# Substitutions in a nanobody against a YdhG-like protein

The target is a YdhG-like domain-containing protein from Micrococcales.

Target sequence: MTHGEQDVDEWLDLQTHDLIDGARAVRAAILRTVPDATESVKWQAPNFALDDDFATFSMRRPGTLQVILHTGAKPKPELPAIQVDDVGGRLKWASHNRAIVTFTSNQDVVESLPQFEKTVGAWVKSL

Starting nanobody, with both chains numbered sequentially: EVQLVESGGGLVQAGGSLRLFCAASGFLSDRDFVAWLRQAPGKRREWVALILSEPVTVYADSVKDRFTISRDNAKNTVSLQMNSLKPEDTAIYFCARFGAVGGDLWGQGTQVTVSS

This is the structural model for those sequences.
Amino acid sequence: MTHGEQDVDEWLDLQTHDLIDGARAVRAAILRTVPDATESVKWQAPNFALDDDFATFSMRRPGTLQVILHTGAKPKPELPAIQVDDVGGRLKWASHNRAIVTFTSNQDVVESLPQFEKTVGAWVKSL
Amino acid sequence: EVQLVESGGGLVQAGGSLRLFCAASGFLSDRDFVAWLRQAPGKRREWVALILSEPVTVYADSVKDRFTISRDNAKNTVSLQMNSLKPEDTAIYFCARFGAVGGDLWGQGTQVTVSS
């Protein structure tokens, strides 16, 4: 049992999810796009932060992997104005500051990585 | 300029094994994803496997548990071990680099033929 910050590698190694290989690739894509990001396990999933959290995985549903892009949980006087091009139509906006990217297969992950990296880069640039 | 060259293709009987190699003629960043794709005559090109590093690998469902992609940074090569081959695996196999910046780089391809 980890205390405070759980190792994302260890968390991923314990998963039997259909898209676990895709999840490892998506994690790697985030880290190479945002090399200053720190990672942790939050809400029983991989989580990524700069000054605050900005991306969290959801792997609760078998056969799908979601990446929730957001602006974190710390109190802010004003939420960041997110400026991203939704090229490819991958984003499902839950609010002005919260968008969900859904992958439905490892092939979907592989085919979407270039656009996904651009989206993550634009997201963090807006923060 | 980086060029990718595939080798190791050939004729093999169903159930057999074959190992493909992809050699980069120039620098290949250890942050680049490298993939194998294949195209059978009259069909669309499809992804087979992708690697950044071990254990960051992804396989098409049709080849998972039969194919293994690996990367040798010292030799600047990526390989694809193909076991339990089926006639459906017959295709031209291409190596490609998938980078964060710029487009894809493609090799010329190597023919794999699996006979019954």

Everything said here about structure and binding comes from computed predictions, not measurements.

1. V101G, in the nanobody's CDR3, gives higher predicted affinity than the starting design. Neither valine nor glycine makes steady contact with the target, though the target's A28 trades the nanobody's V56 for F33 as a neighbor. Glycine may let the loop settle more easily, but the contacts leave the gain unexplained. This mutant becomes the parent.

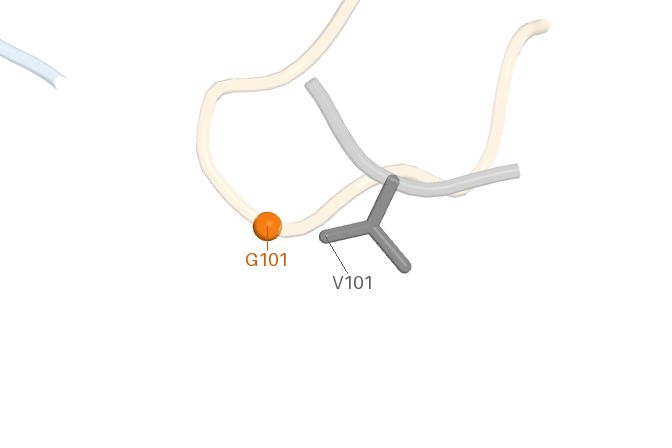
V101G, with no target residue near enough to draw; close-ups show old side chains in gray, new ones in orange and target residues in blue. Each close-up shows one of several predicted models, with close polar atoms joined by dashes; some don't hold up in repeat predictions, and the text doesn't count them.

2. R31M/F33D, both in CDR1, is predicted to be very harmful, and the mutant cannot be placed reliably on the target. In the parent, R31 hydrogen-bonds through its backbone to the target's R32, while F33 lies against the target's A28, A29, R32 and L113. Putting a charge on that largely nonpolar patch is a plausible cause, although R31M may contribute.

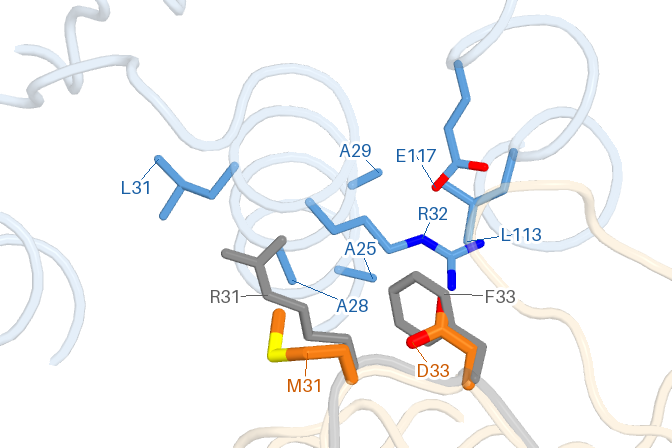
R31M/F33D laid onto the parent's pose, near the target's A28, A29, R32 and L113.

3. R31K/A100V scores above the parent and replaces it. In CDR1, K31 keeps the backbone hydrogen bond to the target's R32, and in CDR3, V100 rests against that arginine as alanine did. Valine may cover it better, but the contacts are unchanged and neither substitution can be credited alone.

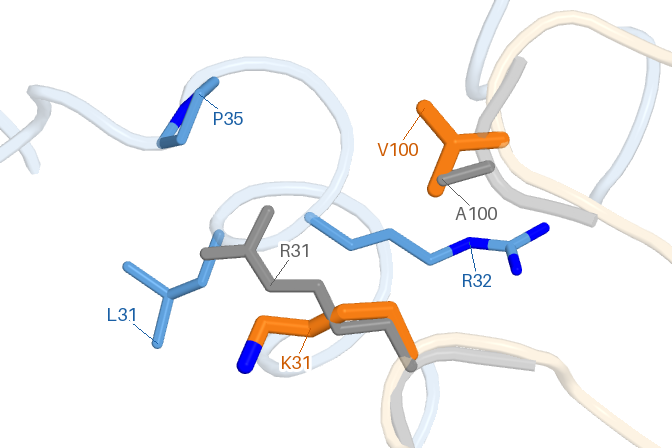
R31K/A100V beside the target's L31, R32 and P35.

4. D32W, in CDR1, is expected to make a much weaker binder. Both aspartate and tryptophan only graze the target's R32, and the nanobody's L50, L52 and V56 actually gain contacts. These changes do not explain the drop; aspartate may support the loop's shape or complement the nearby positive charge.

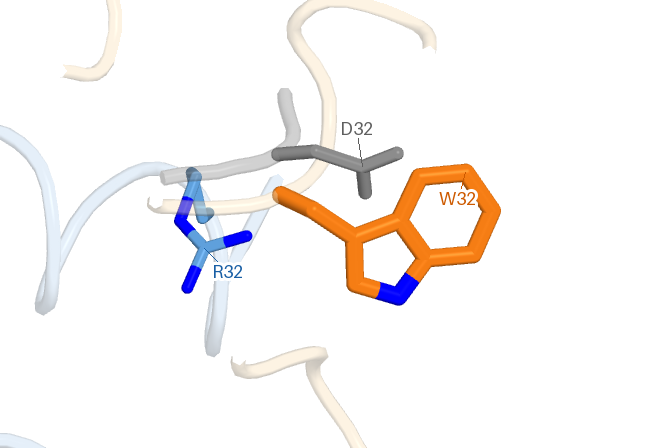
The nanobody's D32W next to the target's R32.

5. With L52V/D104V, predicted affinity is higher. In CDR2, L52 hardly reached the target's A28, whereas V52 sits against A25, which the nanobody's V56 releases. In CDR3, D104 had no steady partner, but V104 meets the target's P114, a nonpolar ring suited to valine. The nanobody's F98 also gains contact with L113 and P114, and G99 a backbone hydrogen bond to the target's R32. The pair seems to seat CDR3 better, and both substitutions enter the parent.

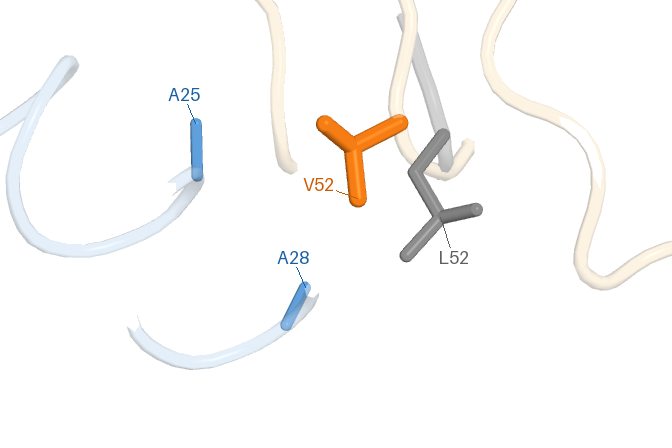
L52V with the target's A25 and A28.

6. L50R/V52P, in CDR2, scores far below the parent and yields no trustworthy complex. The parent's L50 and V52 cover the target's V110 and A25. Arginine brings charge to a greasy spot and proline constrains the backbone, so either could be responsible.

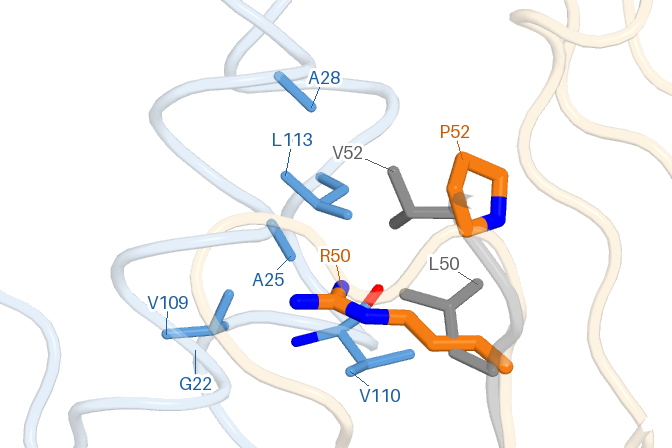
L50R/V52P superimposed on the parent's pose, near the target's A25, V110 and L113.

7. Predicted affinity is much lower for K31R/L50P, and its position on the target is uncertain. Arginine at 31 made the same backbone bond to the target's R32 as lysine in earlier parents. Suspicion therefore falls on proline, which replaces the leucine touching the target's V110 and may distort its strand.

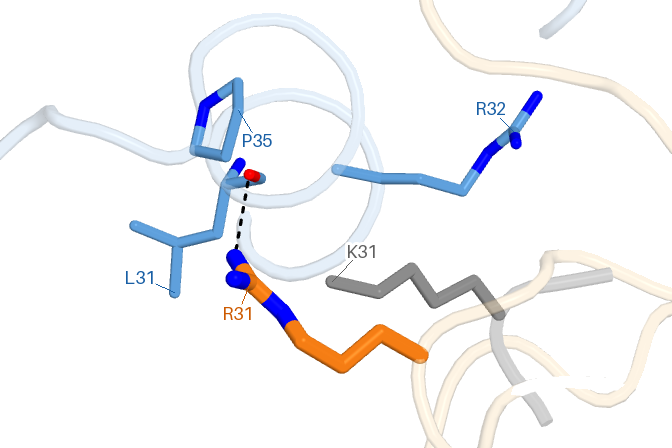
K31R near the target's L31, R32 and P35.

8. V58T/G101Y is predicted to be very harmful. In CDR2, V58 nestles among the target's D21, N106 and V110, which the more polar threonine only brushes. The parent's G101 now has a backbone hydrogen bond to the target's E117; tyrosine gives it up, instead bonding to the backbone of T33 and touching T33 and G121. The new contacts apparently do not repay the combined losses.

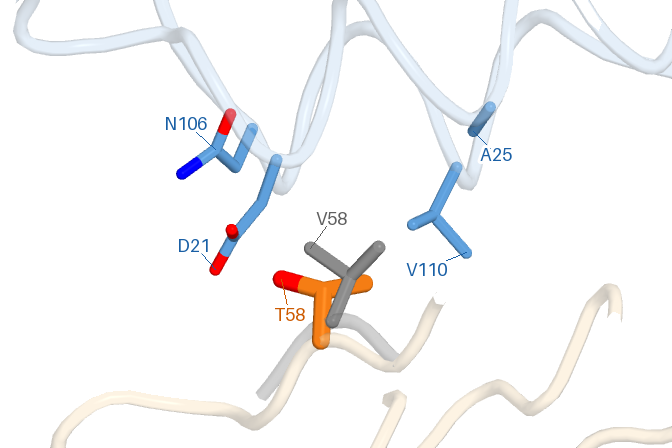
V58T among the target's D21, A25, N106 and V110.

9. K31R/F33S is expected to bind far more weakly. R31 keeps its backbone bond to the target's R32 and adds a bond to that residue's backbone. Serine, however, abandons the target's A28, A29 and L113 and scarcely reaches R32. The nanobody's W47 also loses the target's N106, and G101 loses E117. Removing the aromatic ring is the likelier cause.

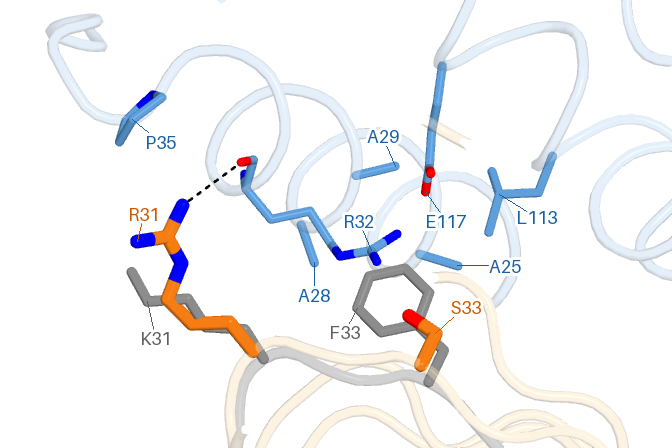
K31R/F33S with target residues including A28, A29, R32 and L113.

10. G99K/G101H, in CDR3, scores below the parent. The glycines' backbone bonds to the target's R32 and E117 give way to glancing contacts, lysine with R32 and histidine with T33. The nanobody's F98 and V104 also leave the target's L113 and P114, respectively. Side chains here may keep the loop from lying close.

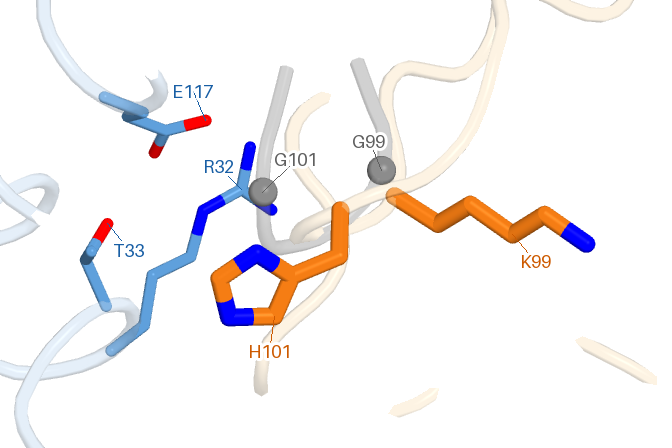
G99K/G101H near the target's R32, T33 and E117.

11. V58L/F98Y is predicted to be harmless, with no clear gain, so the parent stays. L58 keeps the target's D21 and N106 but exchanges V110 for A25. In CDR3, Y98 preserves phenylalanine's contacts with the target's R32, L113 and P114, while also touching V110 and hydrogen-bonding to its backbone. Both substitutions conserve the side chain's general character, which may explain the tolerance.

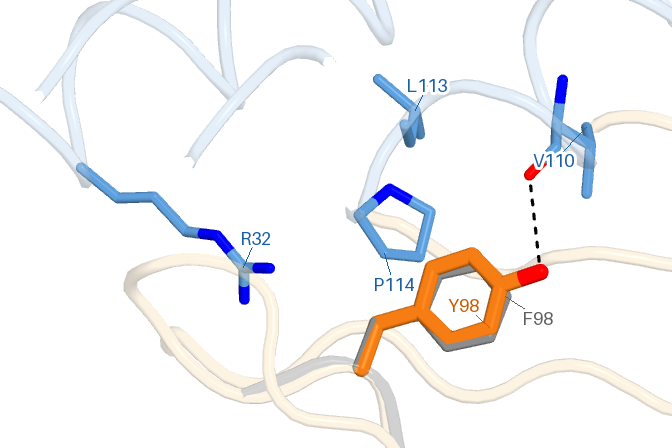
F98Y with the target's R32, V110, L113 and P114.

12. F33L/V52L has much lower predicted affinity. Of phenylalanine's partners on the target, L33 keeps only L113. L52 spreads from A25 to R32 and L113, yet the nanobody's G101 loses its bond to E117. Since earlier parents carried L52, the missing ring is the stronger suspect, though the two effects are not separated.

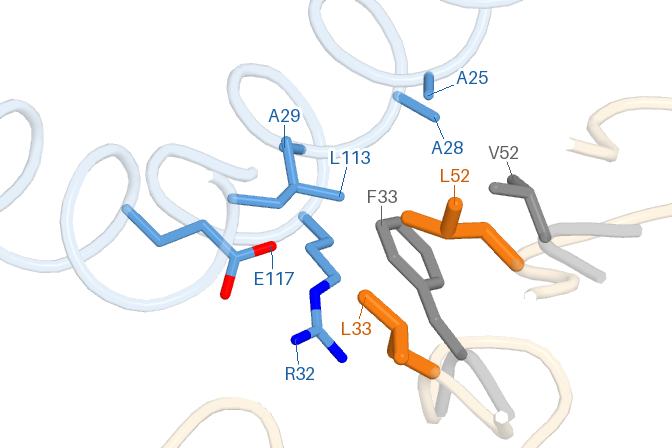
F33L/V52L facing the target's A25, A28, A29, R32 and L113.

13. L50M/G99S is expected to be a weaker binder. Methionine keeps the target's V110 and adds L113, but serine loses glycine's backbone bond to R32. In CDR3, F98, G101 and V104 also lose the target's L113, E117 and P114, respectively. The resemblance to mutant 10 suggests that position 99 has little room for a side chain.

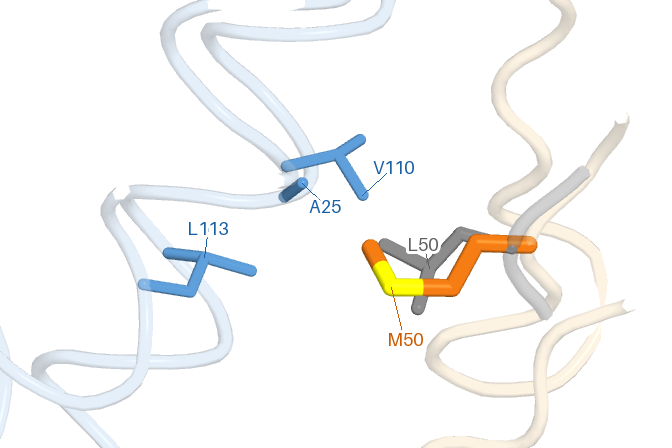
L50M near the target's A25, V110 and L113.

14. F98Y alone leaves predicted affinity about level and is not kept. Tyrosine again retains phenylalanine's contacts, touches the target's V110 and bonds to its backbone. That bond may only repay the cost of taking the hydroxyl out of water. Comparison with mutant 11 suggests that V58L is roughly neutral too.

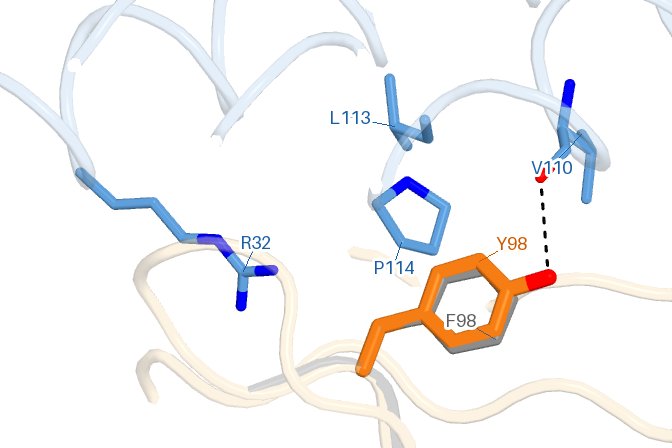
F98Y on its own, beside the target's R32, V110, L113 and P114.

15. G102Y, in CDR3, scores far below the parent. Glycine only skims the target's P114, E117 and K118, and tyrosine finds no steady partner. The damage appears nearby: the nanobody's F98 loses the target's L113, while G99 and G101 lose their backbone bonds to R32 and E117. This glycine probably permits the loop shape those contacts require.

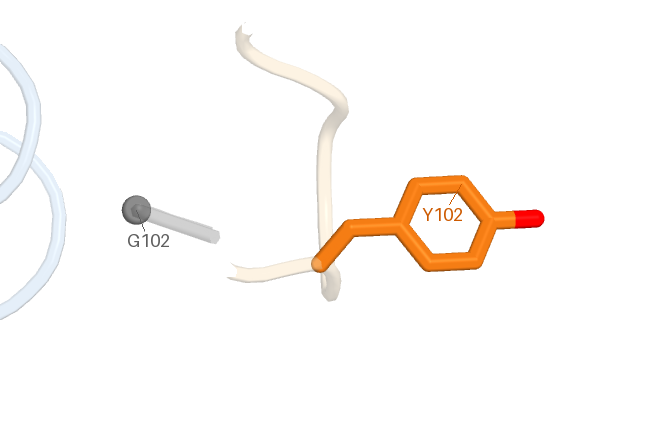
G102Y, with the parent laid onto the mutant's pose and no target residue close enough to draw.

16. F98D is predicted to be harmful. Aspartate keeps the backbone bond to the target's R32 and adds a salt bridge with it, but gives up L113 and P114 and approaches the like-charged E117. The nanobody's G99 and G101 lose their backbone bonds, and W47 loses the target's N106. The salt bridge seems a poor trade for an aromatic ring.

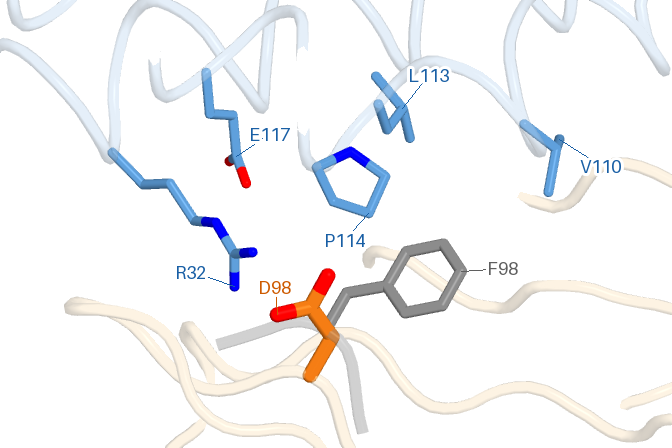
F98D among the target's R32, V110, L113, P114 and E117.

17. For F33L/G102Q, predicted affinity is far lower. L33 holds only the target's R32, losing A28, A29 and L113. Q102 makes no lasting contact, and the nanobody's F98, G99 and G101 suffer the same losses as with G102Y. Both substitutions plausibly hurt, one by shrinking the nonpolar contact and the other by reshaping CDR3.

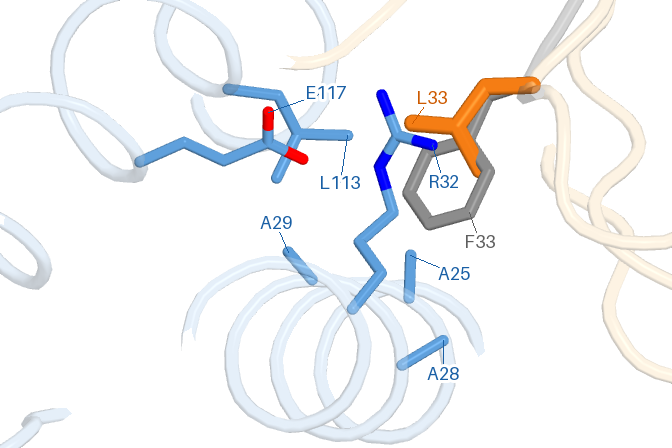
F33L near the target's A28, A29, R32 and L113.

18. K31Y/L50F is expected to be a much weaker binder. Y31 keeps the backbone bond to the target's R32, and F50 touches L113 as well as V110. Meanwhile, the nanobody's W47, F98 and G101 lose the target's N106, L113 and E117, respectively. The larger ring at 50 may displace F98, though K31Y cannot be excluded as a cause.

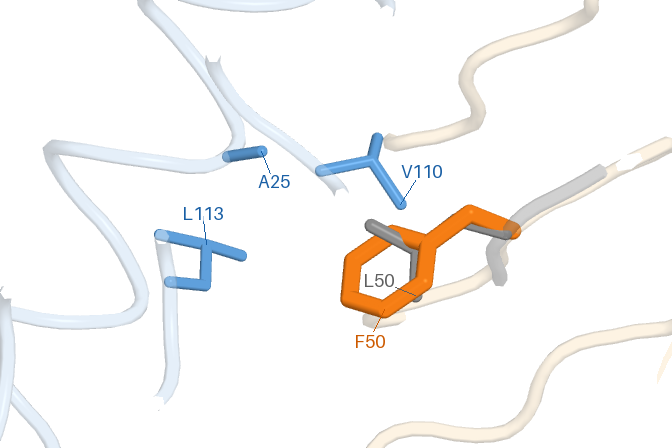
L50F beside the target's A25, V110 and L113.

The best design overall is mutant 5, which carries R31K/L52V/A100V/V101G/D104V. It scores far above the starting nanobody, and its interface is predicted with confidence.

Final sequence: EVQLVESGGGLVQAGGSLRLFCAASGFLSDKDFVAWLRQAPGKRREWVALIVSEPVTVYADSVKDRFTISRDNAKNTVSLQMNSLKPEDTAIYFCARFGVGGGVLWGQGTQVTVSS

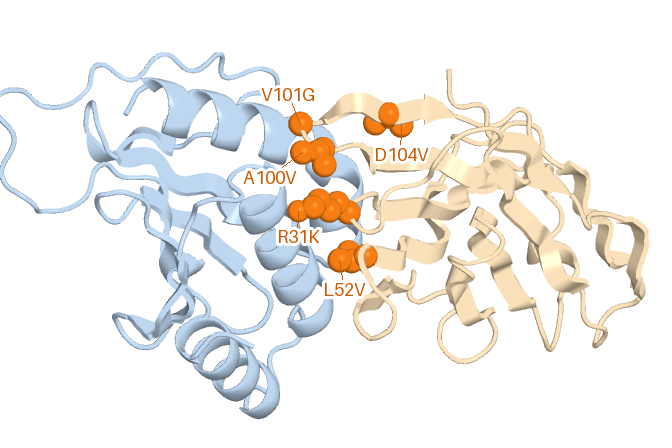
The final complex, with the target in pale blue, the nanobody in pale orange and side chains that differ from the start as orange spheres.

Against this target, the predictions favor nonpolar side chains fitted to a helical surface, with backbone hydrogen bonds to its R32 and E117. The nanobody's F33 covers the target's A28, A29, R32 and L113, and every mutant replacing it scores far lower, although each carries a second substitution. Position 98 favors phenylalanine or tyrosine against L113 and P114. Framework W47 lies on the target's N106, Q107 and V110, while modest aliphatic residues fill out the interface: L50 on V110, V52 on A25, V56 on R24, V100 on R32, V104 on P114, and valine or leucine at 58 by D21 and N106.

The predictions also favor keeping the nanobody's D32 and its glycines at 99, 101 and 102. The backbones of K31, F98 and G99 bond to the target's R32, and that of G101 to E117. They argue against charge on the nonpolar patches, proline at 50 or 52, and added bulk at the CDR3 glycines. A new contact or salt bridge is not expected to help when it costs the fit of its neighbors.